The target is the UPF0235 protein SAMN05421760_101452 from Gammaproteobacteria.

Target sequence: MSFYQWRGDVLTLSCHIQPKSSRNEIVGLYDDSVKIRITAPPVDGKANAHLIKILAKLFGVSKSAVTITSGESGRKKVVRIEDPGKLPELLNIERT

Starting binder sequence: SLSAAERRRIFDEARAEIDRIIAEGERELRRGTPESRRRIRELKDRIEAQERALNRLLLAVLRAGDEALRRDIHRFQRRIFEAYDRFADFQ

The predicted pose of the binder on its target:
């Protein structure tokens, strides 16, 4: 299965989050997910807010354009990004 | 720009180095001493640096349209992620 899907100008990403890391970074693709390391602890509210901020910067949108739609209390998350201003080259996301 | 042969050589060298790090880490996991904890932290940091270098190669591979090497890198990344998680869980 693909780690991403487009619905119009909305990008949906499947993410695998590794908290309590030394830095924030996209690590690579892992099966049907993007593996992302974050420095935040695995406390749901803080980790989720931190992830939204990181993704907003990476995809060139405001934080309000990024929504965690599934997996709010786990490491496996589905994220919705409205009208991304840029796409990280490393992920090789193709626009349909 | 790098040739296909140069990209392959760089990948083979990175793979060999990462395999050595993984093997050392697995030995340290089996030992399980206080010194092993410190050593595994050092090996985690080395894996992170190698992951970043491998991602730089992956960018060149994507730009060149080198699909065979792209698939090989992605397959190898899975092995790296699994080993890293074992090291991180030990901490």
């Amino acid at each position: 299965m693909s780690f991403y899907q487009w619905r119009g100008d909305v990008l949906t990403l499947s993410c695998h989050i590794q908290p309590k890391s030394s830095r924030n970074e996209i690590v690579g693709l892992y099966d049907d997910s993007v593996k992302i390391r974050i420095t935040a602890p695995p406390v749901d509210g803080k980790a989720n807010a931190h992830l939204i901020k990181i993704l907003a910067k990476l995809f060139g949108v405001s934080k309000s354009a990024v929504t965690i739609t599934s997996g709010e209390s786990g490491r496996k998350k589905v994220v919705r990004i409205e009208d991304p201003g840029k796409l990280p080259e490393l992920l090789n996301i193709e626009r349909t | 720009s790098l040739s296909a042969a140069e990209r392959r050589r760089i990948f083979d060298e990175a793979r060999a180095e990462i395999d050595r790090i993984i093997a050392e880490g697995e030995r340290e996991l089996r030992r399980g001493t206080p010194e092993s904890r410190r050593r595994i932290r050092e090996l985690k940091d080395r894996i992170e640096a190698q992951e970043r270098a491998l991602n730089r190669l992956l960018l060149a591979v994507l730009r060149a349209g080198d699909e065979a090497l792209r698939r090989d890198i992605h397959r190898f990344q899975r092995r790296i992620f699994e080993a890293y998680d074992r090291f991180a869980d030990f901490q």

All structures and outcomes here come from computational prediction, and none has been measured in an experiment.

## Round 1: Positions 62 and 84

With Leu62Ala and Tyr84Glu, the binder scores far below the starting design. Originally, Leu62 on its second helix rests against target Leu90 and Asn92, while Tyr84 on its third helix lies against target Gln18 and Arg37. The variant cannot be placed reliably on the target. Both mutations remove packing surface, a plausible cost, but their effects cannot be separated.

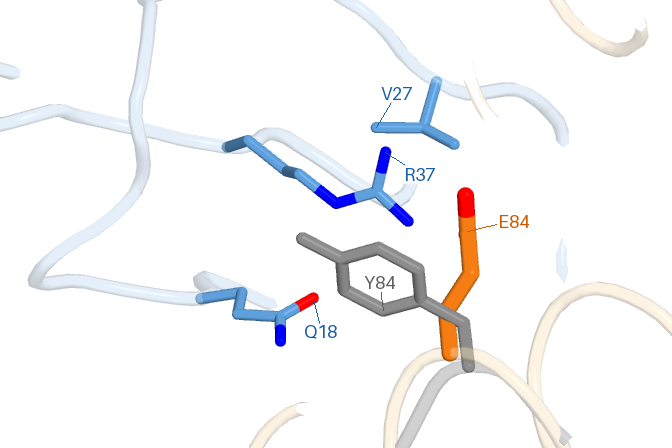
Tyr84Glu is overlaid on the earlier pose near target Gln18, Val27 and Arg37, with the old side chain gray, the new one orange and target residues blue. Dashes in these pictures mark polar contacts in a single prediction; the text goes by what most predictions agree on, which may be fewer bonds.

## Round 2: Positions 51, 62 and 85

Glu51Asp, Leu62Met and Asp85Gln sharply decrease predicted affinity relative to the start, which remains the working design. Binder Glu51 and Asp85 form salt bridges with target Arg37 and Lys35, respectively. Shortening one acid and neutralizing the other could weaken both pairings, although the new complex is too uncertain to confirm this.

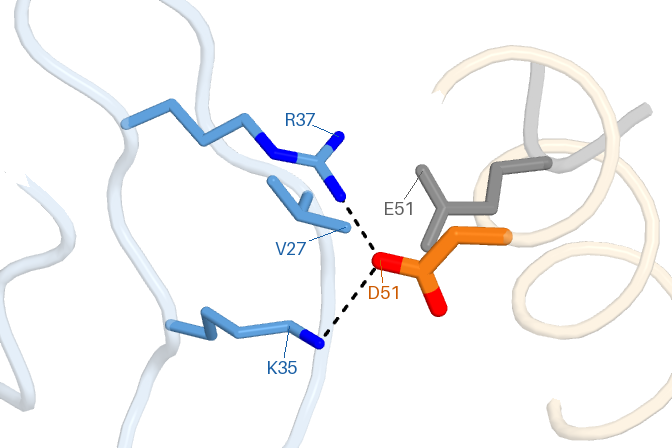
Glu51Asp is shown with target Val27, Lys35 and Arg37.

## Round 3: Position 81

Phe81Leu comes out behind in the prediction. On binder helix 3, the phenylalanine ring covers target strand residues Val27, Gly28, Leu29, Tyr30 and Lys35. Leucine retains only Tyr30, and the binder shifts, gaining hydrogen bonds to target Lys20 and Ser22 but losing some packing against target Leu90. This patch appears to need a broad aromatic face.

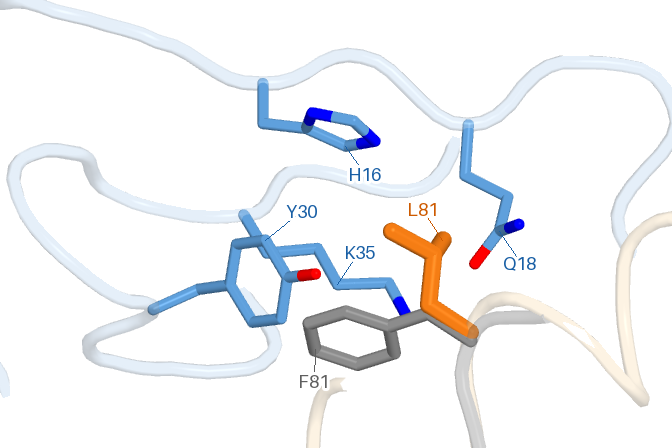
Phe81Leu is shown with target His16, Gln18, Tyr30 and Lys35, with the old binder overlaid on the new pose.

## Round 4: Position 51

Glu51Trp is predicted to diminish binding. On binder helix 2, it exchanges the salt bridge to target Arg37 for packing against target Glu25, Val27 and Arg37. Binder Glu48 picks up a bridge to that arginine, yet neither this nor the large indole seems to make up for the original charge pair.

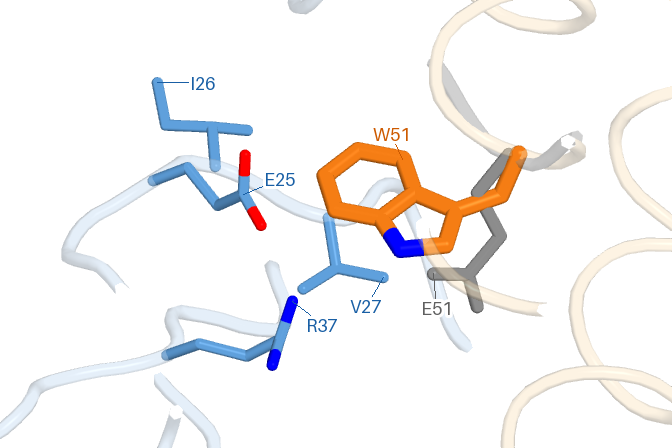
Glu51Trp appears beside target Glu25, Ile26, Val27 and Arg37.

## Round 5: Position 62

Leu62Phe increases predicted affinity and enters the working design. Like the leucine, the ring contacts target Leu90 and Asn92, and its larger surface may fit them more fully. Other contacts also change: binder Glu82 gains a hydrogen bond to target Tyr30, while binder Arg52 loses its salt bridge to target Glu25. The benefit therefore need not be entirely local.

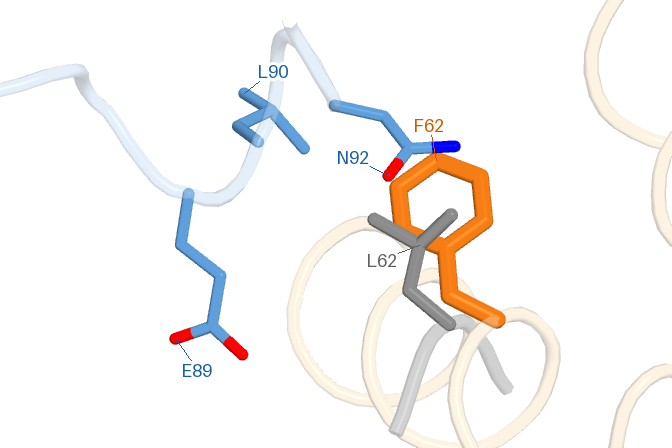
Leu62Phe is shown with target Glu89, Leu90 and Asn92.

## Round 6: Positions 58 and 59

The predicted effect of Leu58Arg with Leu59Met is strongly negative. Binder position 58 only grazes target Leu90 with either side chain, while Met59 gives up the leucine's contact with target Glu89. The salt bridge from binder Arg63 to that glutamate also disappears. Lost packing, a charge beside a hydrophobic residue, or both may loosen this stretch of helix 2.

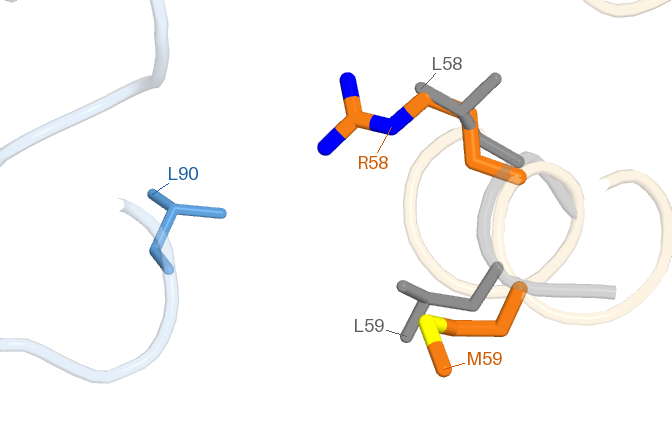
Leu59Met and Leu58Arg appear near target Leu90, with the old binder overlaid on the new pose.

## Round 7: Positions 48 and 89

The variant carrying Glu48Pro and Asp89Glu scores far below the working design. Binder Glu48 hydrogen-bonds to target Ser22 and pairs with target Arg23; proline does neither and, lacking an amide hydrogen, may disturb helix 2. On helix 3, lengthening binder Asp89 forfeits a hydrogen bond to target Gln18 and a salt bridge to target Arg75. Either loss could matter.

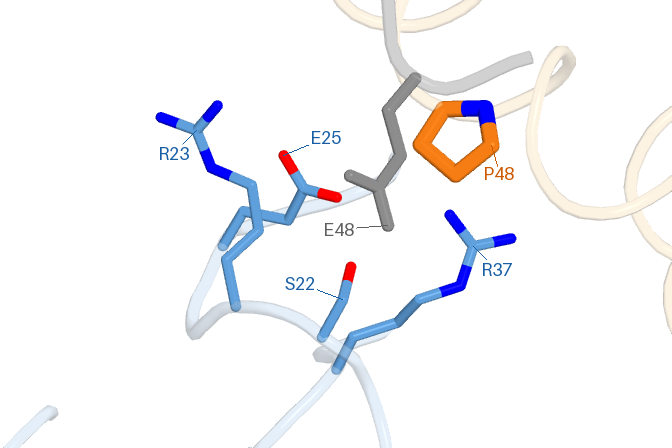
Glu48Pro is shown with target Ser22, Arg23, Glu25 and Arg37.

## Round 8: Positions 77 and 82

Gln77Lys and Glu82Asp together are predicted to boost binding, and both are carried forward. Where binder Gln77 only brushes target Val27, lysine donates a hydrogen bond to its backbone. Binder Asp82 preserves the glutamate's hydrogen bond and packing with target Tyr30. The new backbone bond is an attractive explanation, but the lysine is not tested alone.

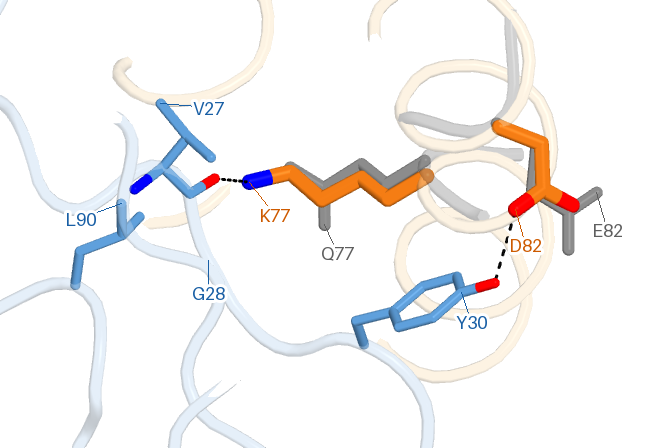
Glu82Asp and Gln77Lys appear with target Val27, Gly28, Tyr30 and Leu90.

## Round 9: Positions 45, 48 and 89

With Asp45Ala, Glu48Gly and Asp89Glu, predicted affinity decreases steeply. Binder position 45 loses a faint contact with target Ser22, and position 48 loses its bonds to target Ser22 and Arg23. Binder Glu89 bridges to target Lys20 and Arg75 but lacks the aspartate's hydrogen bond to target Gln18. Releasing the target loop may contribute, as may glycine's tendency to destabilize helices.

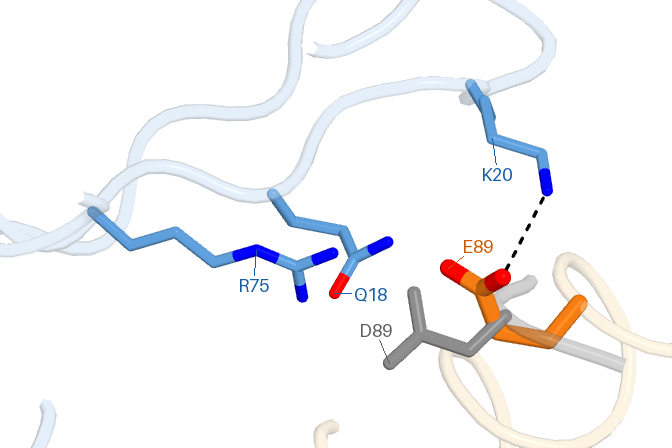
Asp89Glu is shown with target Gln18, Lys20 and Arg75.

## Round 10: Positions 51, 78 and 85

Glu51Gln, Arg78Met and Asp85Asn come out far behind in the prediction. The original binder residues form salt bridges with target Arg37, Asp31 and Lys35, respectively, and the variant has no dependable placement. Each replacement roughly preserves size while removing charge, which suggests that shape alone is insufficient across this set of positions.

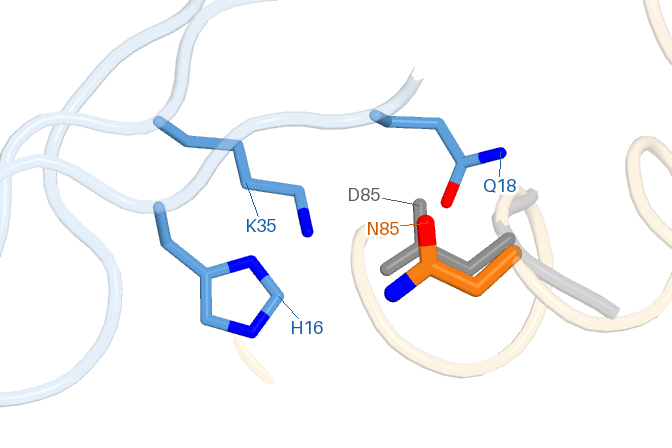
Asp85Asn is overlaid on the earlier pose near target His16, Gln18 and Lys35.

## Round 11: Positions 50, 62 and 82

Gln50Leu, Phe62Arg and Asp82Glu come out ahead in the prediction, giving a new working design. Binder Arg62 keeps the ring's contact with target Asn92 and hydrogen-bonds to the backbone of target Glu89 and Leu90, whose carbonyls are natural partners for a guanidinium group. Binder position 50 makes no lasting target contact in either form, and the restored Glu82 still engages target Tyr30. Binder Arg52 also regains its bridge to target Glu25. Arg62 is a plausible source of the gain, though its share is not isolated.

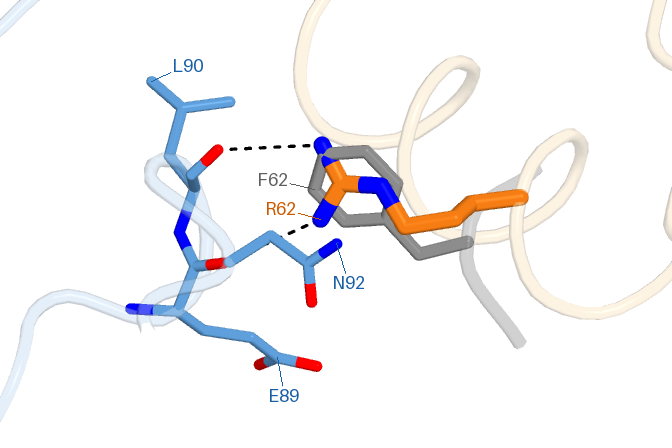
Phe62Arg appears beside target Glu89, Leu90 and Asn92.

## Round 12: Positions 48, 52 and 77

Glu48Asp, Arg52Tyr and Lys77Glu are predicted to diminish binding greatly. The resulting complex is uncertain, so only the old contacts offer clues. Binder Asp48 may fall short of target Arg23, tyrosine cannot replace the salt bridge to target Glu25, and glutamate cannot donate lysine's hydrogen bond to the backbone of target Val27.

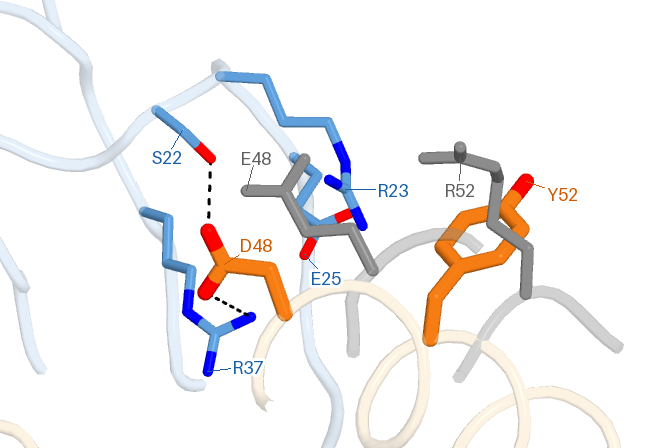
Glu48Asp and Arg52Tyr are shown with target Ser22, Arg23, Glu25 and Arg37.

## Round 13: Position 51

Glu51Gln alone scores far below the working design. Binder Glu51 lies against target Val27 and pairs with target Arg37; with glutamine, no reliable binding arrangement emerges. Because the two side chains are nearly identical in size, charge is probably what matters. Tryptophan's milder penalty in round 4 might reflect partial compensation by packing, although that test uses an earlier design.

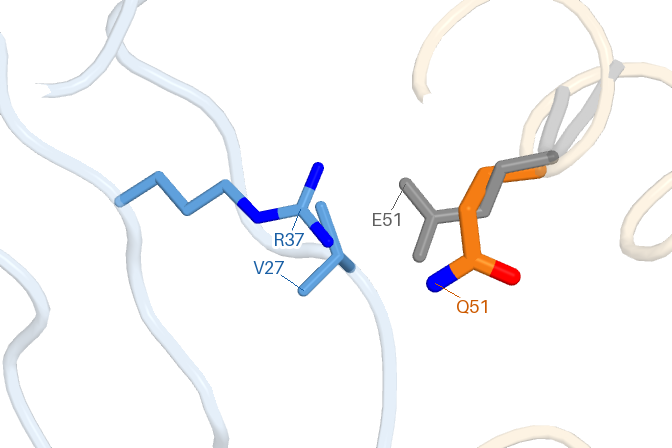
Glu51Gln is overlaid on the earlier pose near target Val27 and Arg37.

## Round 14: Positions 48, 81 and 91

Combining Glu48Asp, Phe81Leu and Gln91Ile has a large negative predicted effect. In the working design, Glu48 pairs with target Arg23, Phe81 covers the patch around target Val27, and the Gln91 backbone hydrogen-bonds to target Lys20. The variant's contacts cannot be assigned with confidence. Leu81, already unfavorable by itself, probably accounts for part of the loss.

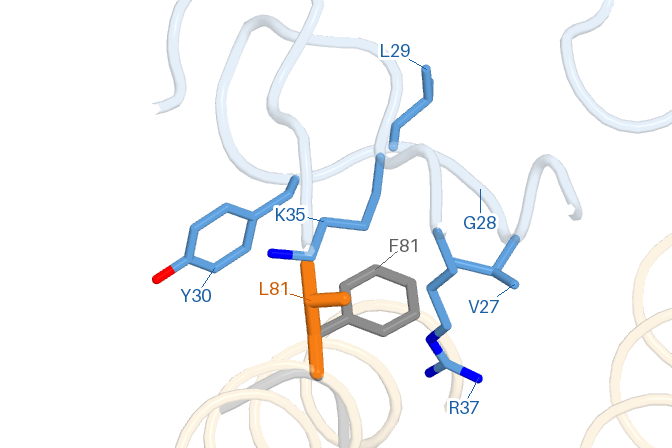
Phe81Leu is overlaid on the earlier pose near target Val27, Gly28, Leu29, Tyr30, Lys35 and Arg37.

## Round 15: Positions 63 and 81

Arg63Lys and Phe81Tyr leave predicted affinity essentially unchanged, and neither is kept. Binder Tyr81 covers much the same patch as phenylalanine and adds a hydrogen bond to the backbone of target Val27. Binder Lys63 loses only a marginal contact with target Glu89. Preserving the aromatic ring seems to be tolerated, though opposing effects could cancel.

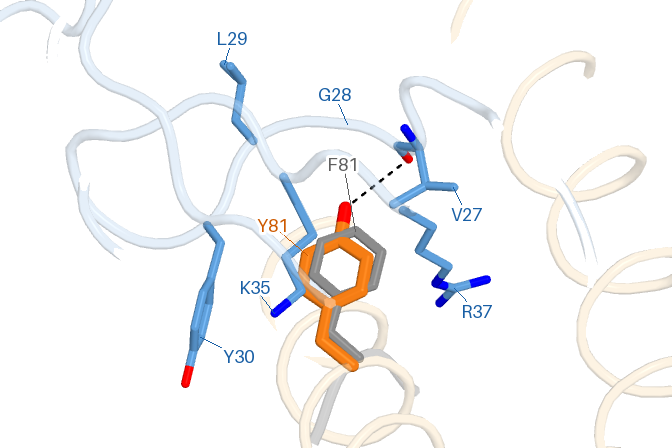
Phe81Tyr is shown with target Val27, Gly28, Leu29, Tyr30, Lys35 and Arg37.

## Round 16: Positions 44, 48 and 55

Lys44Leu, Glu48Ala and Asn55Gln put the binder far behind in the prediction, with no trustworthy placement. Leucine cannot supply lysine's hydrogen bond to the backbone of target Lys20, and alanine cannot pair with target Arg23, so helix 2 may lose its hold on that loop. Lengthening binder Asn55 could also disturb its fit against target Leu90.

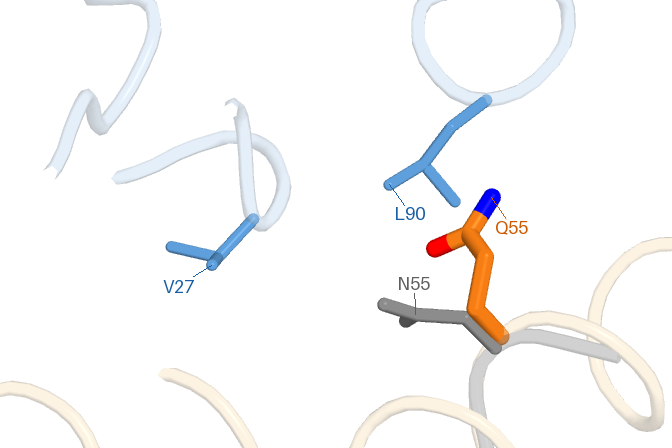
Asn55Gln is overlaid on the earlier pose near target Val27 and Leu90.

## Round 17: Positions 85, 88 and 91

Asp85Asn, Ala88Tyr and Gln91Trp greatly decrease predicted affinity. Binder Asn85 hydrogen-bonds to target Gln18 but loses the salt bridge to target Lys35. Binder Tyr88 reaches target Pro19 and Arg75 in place of alanine's contact with Gln18, while binder Trp91 loses the backbone hydrogen bond to target Lys20. Binder Glu48 also parts from target Arg23. The new contacts apparently cannot offset these polar losses.

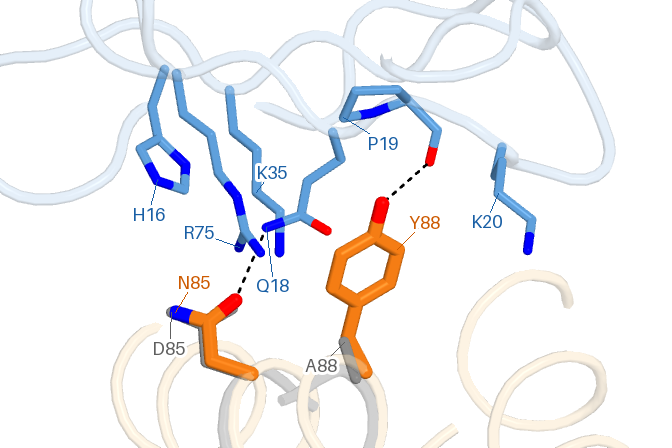
Ala88Tyr and Asp85Asn appear with target His16, Gln18, Pro19, Lys20, Lys35 and Arg75, with the old binder overlaid on the new pose.

## Round 18: Positions 52 and 88

For Arg52Gln with Ala88Ile, the predicted effect is strongly negative. Binder Gln52 removes a positive charge near target Arg23 but sacrifices the salt bridge to target Glu25. Binder Ile88 keeps alanine's contact with target Gln18 and reaches target Lys20, while the neighboring binder Asp89 loses its hydrogen bond to Gln18. The missing bridge or crowding by isoleucine could be responsible.

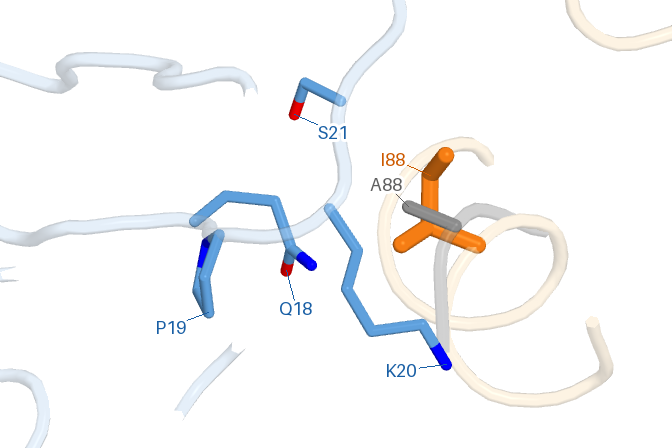
Ala88Ile is shown with target Gln18, Pro19, Lys20 and Ser21.

## What the predictions favor

The best design is the one from round 11, which scores far above the start and has a confidently predicted interface. Its net mutations are Gln50Leu, Leu62Arg and Gln77Lys.

Final binder sequence: SLSAAERRRIFDEARAEIDRIIAEGERELRRGTPESRRRIRELKDRIEALERALNRLLLAVRRAGDEALRRDIHRFKRRIFEAYDRFADFQ

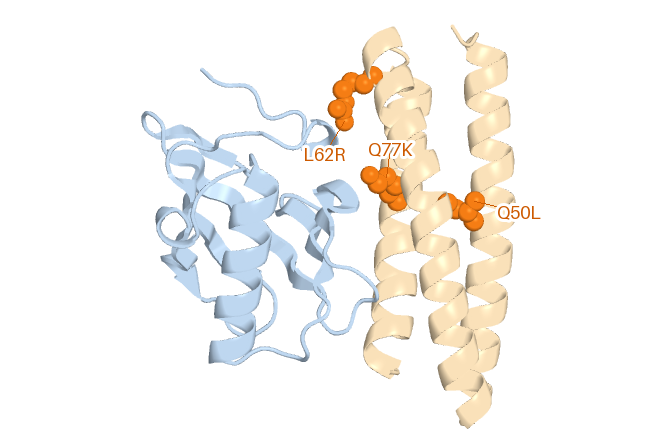
The final complex shows the target in pale blue and the binder in pale orange, with side chains that differ from the start as orange spheres.

The predictions favor a binder whose second and third helices surround an aromatic contact with matched charges. Single mutations give the firmest lessons: glutamate at binder position 51 to meet target Arg37, and an aromatic ring at 81 over target Val27, Tyr30 and Lys35. At position 62, phenylalanine is preferred to leucine, while the best combination uses arginine to reach the backbone of target Glu89 and Leu90.

Combined mutations give more tentative support to binder Lys77 as a donor to the target backbone, and to acids at 48, 85 and 89 facing target Arg23, Lys35 and Arg75. They also favor keeping binder Arg52 and Arg78 opposite target Glu25 and Asp31, along with the packing of binder Leu59, Tyr84 and the small Ala88.

The changes to avoid, by these predictions, are neutralizing the salt bridges, altering Glu48, reducing position 81 to leucine, and adding bulk at the expense of polar contacts. Even a substitution as modest as glutamate to glutamine can undo the modelled interface.